Scientist: The target is a plasmid stabilization protein, possibly just one domain: MEKDRFNEKFVCLSQENLKAEILSIEKHIPLFKNDIKKIKDKNILLRILWVMFEIEDDYTKGAMKKSDLRGIRTYKFYIDTIYYRLAYYAVEDKKDISIVFLSIEKREDIYDKLKIYFSKKKTLLKEIKKYGL

The starting nanobody is: EVQLVESGGGLVQAGESLRLSCAASGSISDVKLTGWYRQPPGKQREGVAAIILGRYAMYAESVKGRFAISKANAKNTVYLQMNSLRPEDTAVYYCKVYKDSDRYWGQGTQVTVSS

With each chain numbered sequentially, how does it sit?

Colleague: Mostly against helices. Its CDR2 loop covers the target's hydrophobic L46, L49 and W50, while binder L33 and Y98 meet target F53. Binder K96 and R103 form salt bridges with target D57. Every structure and binding verdict here is computed, not measured.

Scientist: Binder I52 rests on target L49 and W50, and binder Y59's backbone hydrogen-bonds to target R47. Does I52L with Y59N give the target a stronger partner?

Colleague: Yes, a stronger predicted partner, so both carry forward. Binder L52 meets target L46, W50 and F53, while the asparagine only grazes W50. Leucine may fit this hydrophobic patch better, but neither change is isolated.

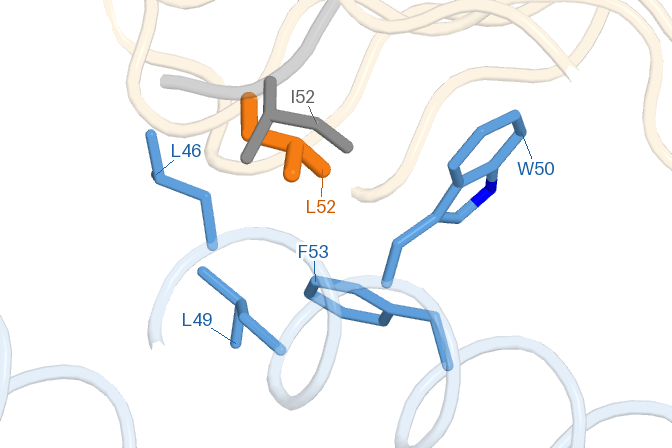
I52L beside target L46, L49, W50 and F53, with the old side chain gray, the new orange and target residues blue. Dashes in these pictures mark polar contacts in a single prediction; the text counts only contacts that most of the models share.

Scientist: Binder K32 pairs with target E21, L53 touches target E21 and L49, and Y56 touches target L13 and L46. Does the K32G, L52A, L53F, Y56H variant match, exceed or fall short of the best design so far?

Colleague: It falls far short in predicted binding, with no reliable placement. Losing a salt bridge and trimming the leucine could both contribute.

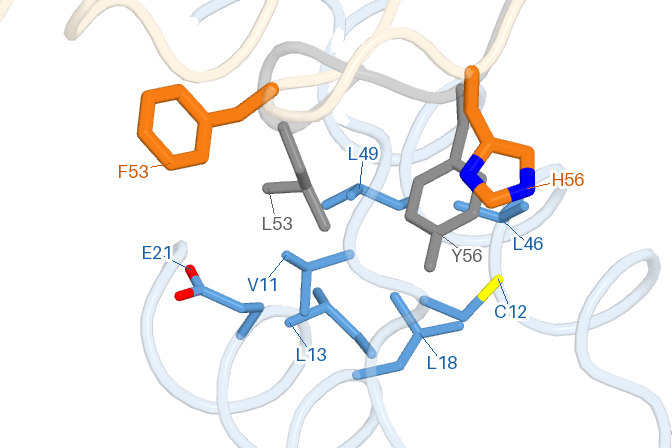
Y56H and L53F overlaid on the earlier pose, near target L13, E21, L46 and L49.

Scientist: Binder Y98, in CDR3, lies against target F53. What does Y98L do to the interaction?

Colleague: It tightens the modelled interaction and is kept. Leucine still touches F53, but the nanobody shifts: its K32 trades target E21 for E56 and also meets F53. The smaller side chain may let it settle more snugly.

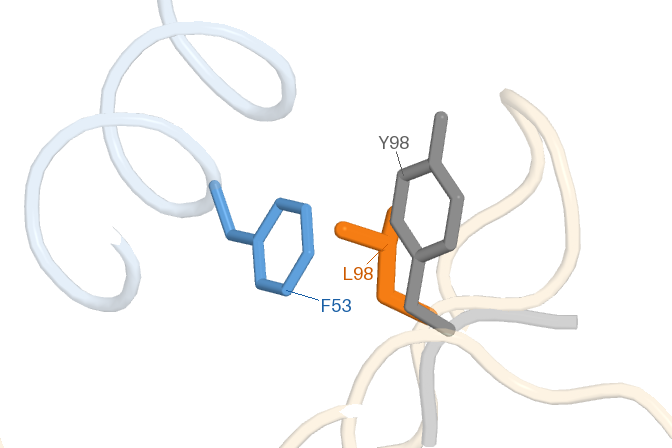
Y98L beside target F53, with the old binder overlaid on the new pose.

Scientist: Given those contacts for binder K32, in CDR1, is K32I a help, a hindrance or neither?

Colleague: A large predicted hindrance, leaving the pose uncertain. Isoleucine cannot form the salt bridge with target E56, which probably helps position the loop.

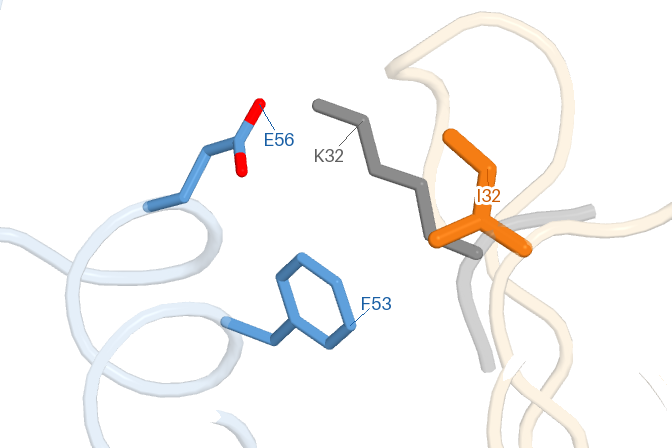
K32I overlaid on the earlier pose, near target F53 and E56.

Scientist: Binder Y56, in CDR2, now touches target L18, K42 and L46 and hydrogen-bonds to E21. Is Y56T better, worse or a tie?

Colleague: Far worse in the prediction, with no dependable pose. Threonine keeps a hydroxyl but presumably lacks the ring's reach and packing surface.

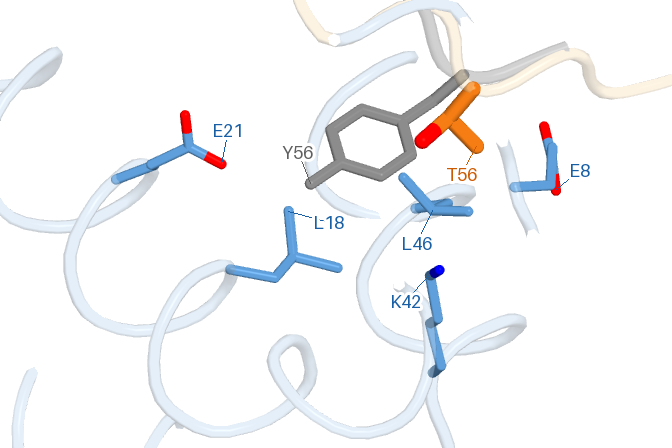
Y56T overlaid on the earlier pose, near target L18, E21, K42 and L46.

Scientist: Binder L52 nestles among target L46, L49, W50 and F53. Is L52Y worth pursuing?

Colleague: No, it is predicted to bind much worse, and its placement is unclear. Tyrosine may be too bulky or polar for that hollow.

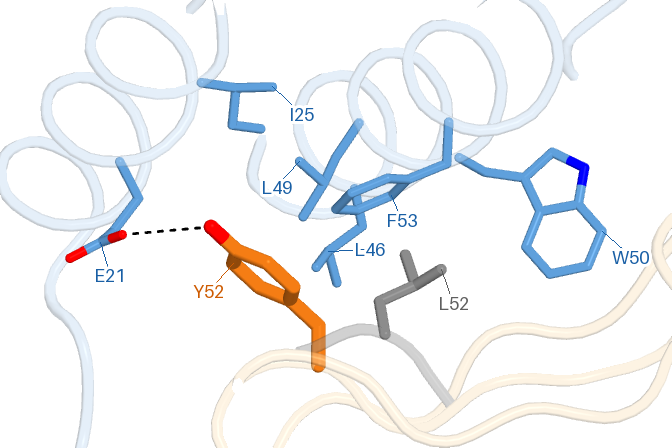
L52Y among target L46, L49, W50 and F53.

Scientist: Besides that leucine, binder L53 touches target E21, I25, L49 and F53. Binder M58 covers target L46, R47 and W50, and binder N59 grazes W50. Do L52W, L53K, M58Q and N59D make a stronger partner?

Colleague: No, a much weaker predicted one, posed differently. The tryptophan meets target E21, I25, L49 and F53, the lysine's backbone hydrogen-bonds to E21, and the glutamine bonds to L46's backbone. Making two hydrophobic contacts polar may hurt, as may the added bulk.

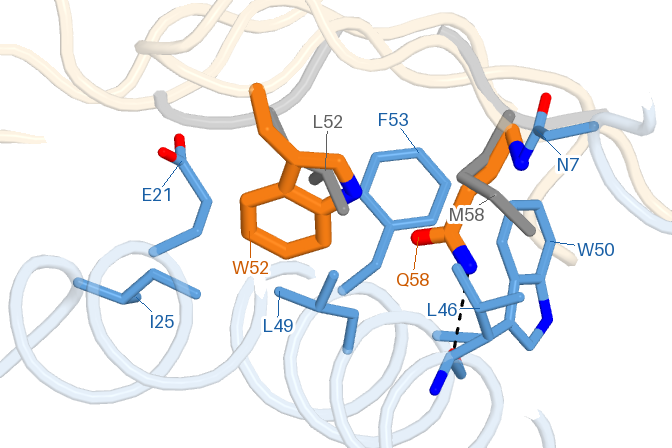
L52W and M58Q near target I25, L46, W50 and F53, with the old binder overlaid on the new pose.

Scientist: Binder L52, L53 and L98 all touch target F53, and binder Y56 bonds to target E21. Does the L52V, L53D, Y56F, L98F variant retain the binding of the best design so far?

Colleague: It falls far short computationally, without a trustworthy pose. Aspartate could repel target E21, and phenylalanine lacks the hydroxyl for bonding there, but the four effects cannot be separated.

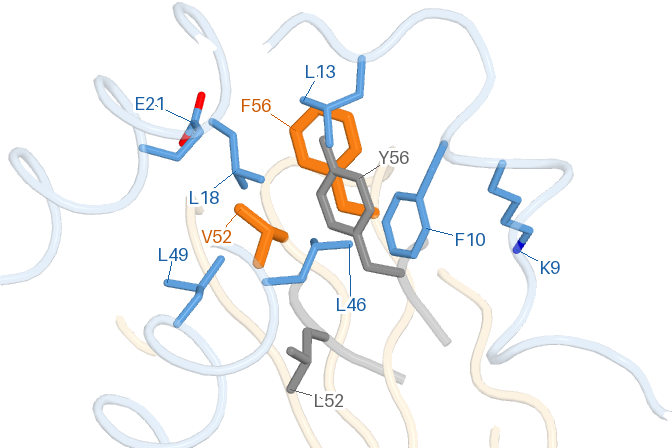
Y56F and L52V near target L18, E21, L46 and L49.

Scientist: Binder M58 sits by target R47, and binder L98 on target F53. What do M58K and L98V do to the interaction?

Colleague: They greatly loosen it in the model, and no clear pose emerges. Lysine may repel R47, while valine may reach F53 poorly.

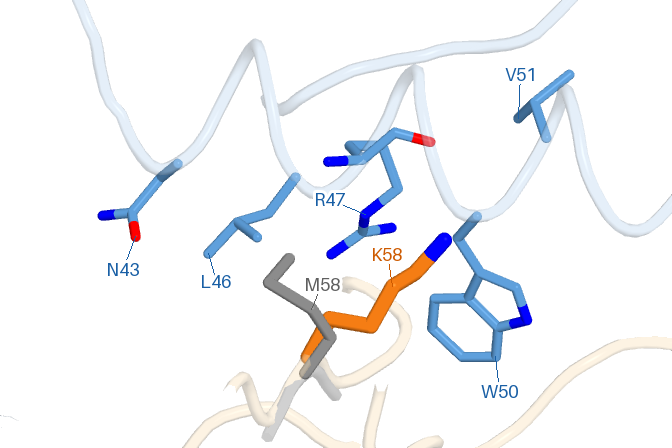
M58K overlaid on the earlier pose, near target L46, R47 and W50.

Scientist: What is your verdict on L33I, G54E, M58V and R103G? Besides the methionine's contacts, binder L33 touches target F53, binder G54 has no steady partner, and binder R103 pairs with target D57.

Colleague: A predicted help, and all four carry forward. Isoleucine touches target F53 and E54, the new glutamate brushes target F10, and valine keeps the methionine's partners. Glycine gives up the salt bridge but hydrogen-bonds to D57 through its backbone. Binder Y37 and L98 gain packing against target W50 and D57, respectively. Better overall fit is plausible, though no single change earns the credit.

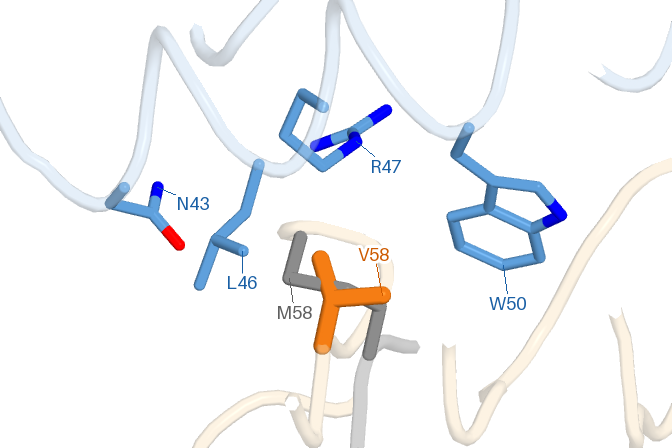
M58V beside target N43, L46, R47 and W50.

Scientist: Binder I33, L52 and L98 now share target F53, with binder V58 on target W50. Is the I33L, L52I, V58Q, L98Y variant better, worse or a tie?

Colleague: Far worse, as predicted. The pose shifts, moving these residues onto target R5, F6 and F10 through C12. Together the changes seem to cost the nanobody its hold on the hydrophobic helix face.

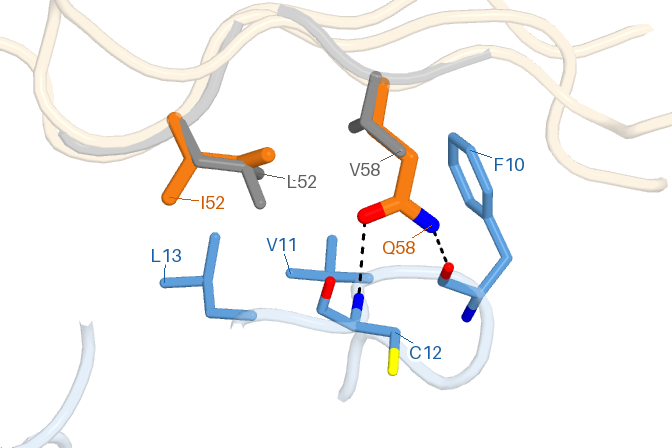
V58Q and L52I near target F10, V11 and C12, with the old binder overlaid on the new pose.

Scientist: Binder A57 rests on target F10, and binder N59 skims target R47. Is A57P with N59Y worth pursuing?

Colleague: Not for predicted binding, which is about unchanged, so neither is kept. Proline still meets F10, and tyrosine only brushes target R47 and W50, so the interface probably changes little.

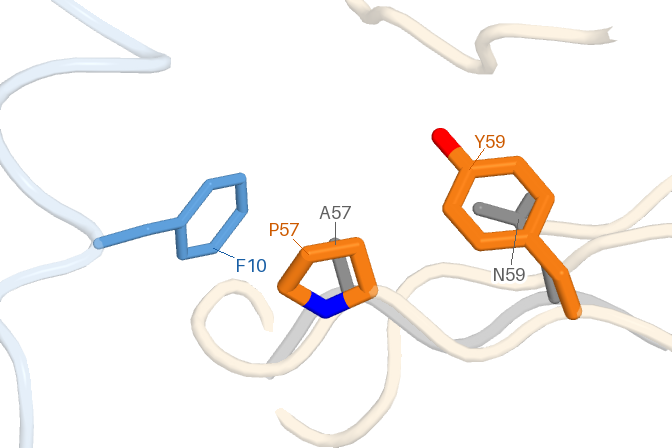
A57P and N59Y with target F10.

Scientist: Binder I51, in CDR2, also touches target F10. Does I51D make a stronger partner?

Colleague: No, it is expected to be far weaker, with no settled placement. A charged aspartate likely suits that aromatic ring poorly, and might disturb the nanobody's own fold.

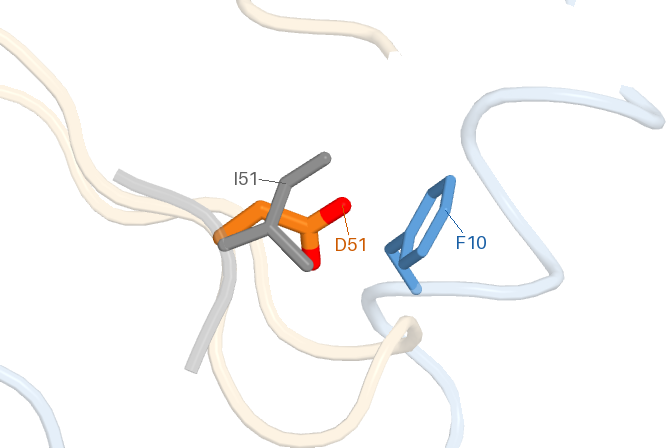
I51D overlaid on the earlier pose, beside target F10.

Scientist: Binder A57 contacts target F10, and binder L98 spans target F53 and D57. Does A57P with L98Y match, exceed or fall short of the best design so far?

Colleague: It falls far short in modelled binding, and the pose is unresolved. Since proline is tolerated alongside N59Y, the bulkier tyrosine at 98 is the likelier cause.

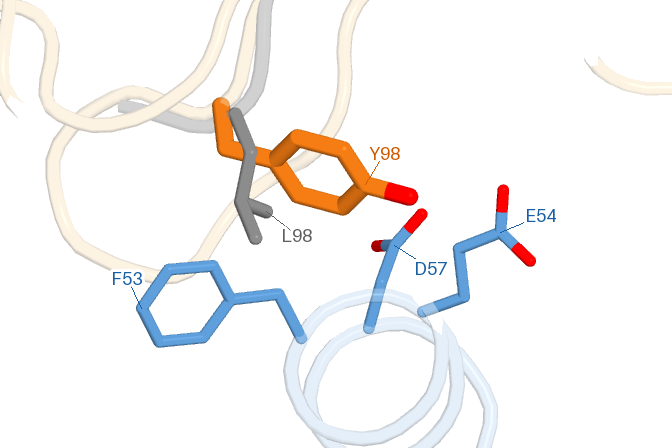
L98Y overlaid on the earlier pose, near target F53, E54 and D57.

Scientist: Binder R55 forms a salt bridge with target E21, and binder G103's backbone bonds to target D57. What do R55W and G103H do?

Colleague: They sharply loosen the predicted interaction, leaving no credible pose. Losing either the charge pair or glycine's flexibility could explain it.

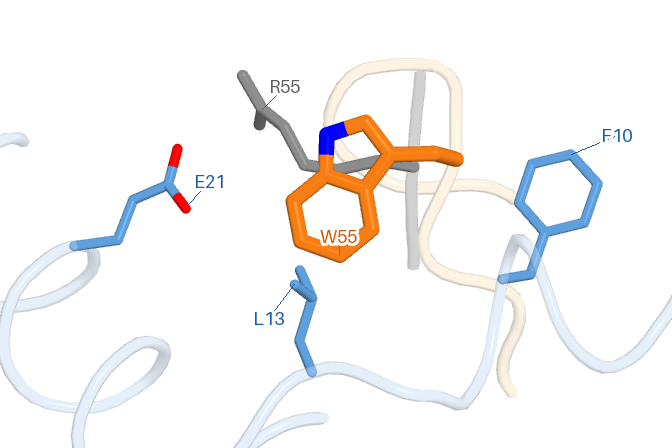
R55W overlaid on the earlier pose, near target F10, L13 and E21.

Scientist: Which design is best overall?

Colleague: The one carrying L33I, I52L, G54E, M58V, Y59N, Y98L and R103G, predicted to bind far better than the start, with a confidently modelled interface: EVQLVESGGGLVQAGESLRLSCAASGSISDVKITGWYRQPPGKQREGVAAILLERYAVNAESVKGRFAISKANAKNTVYLQMNSLRPEDTAVYYCKVLKDSDGYWGQGTQVTVSS

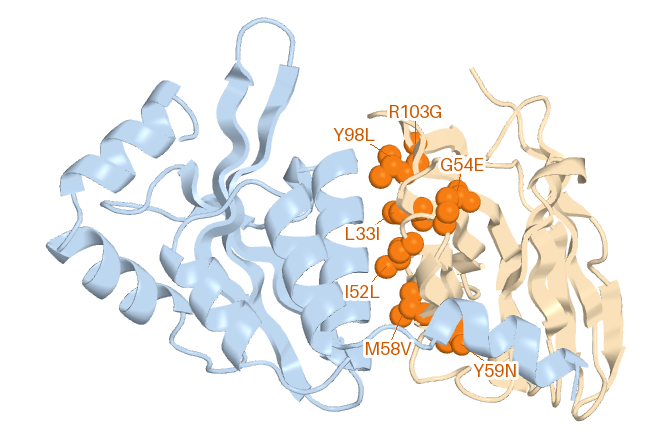
The final complex, target pale blue and binder pale orange, with side chains differing from the start as orange spheres.

Scientist: What does this target want from a binder?

Colleague: The predictions favor moderately sized aliphatic side chains at binder 33, 52, 53, 58 and 98, covering the helix face around target W50 and F53, plus a hydrophobic residue at 51 against target F10. Around that core, they favor tyrosines at binder 37 and 56, which both pack and hydrogen-bond, and positive charges at 32, 55 and 96, facing target E56, E21 and D57 respectively. They disfavor tyrosine at binder 52 or 98, aspartate at 51, threonine at 56 and isoleucine at 32. Those warnings rest on single changes, while the other preferences are inferred from contacts or combined changes.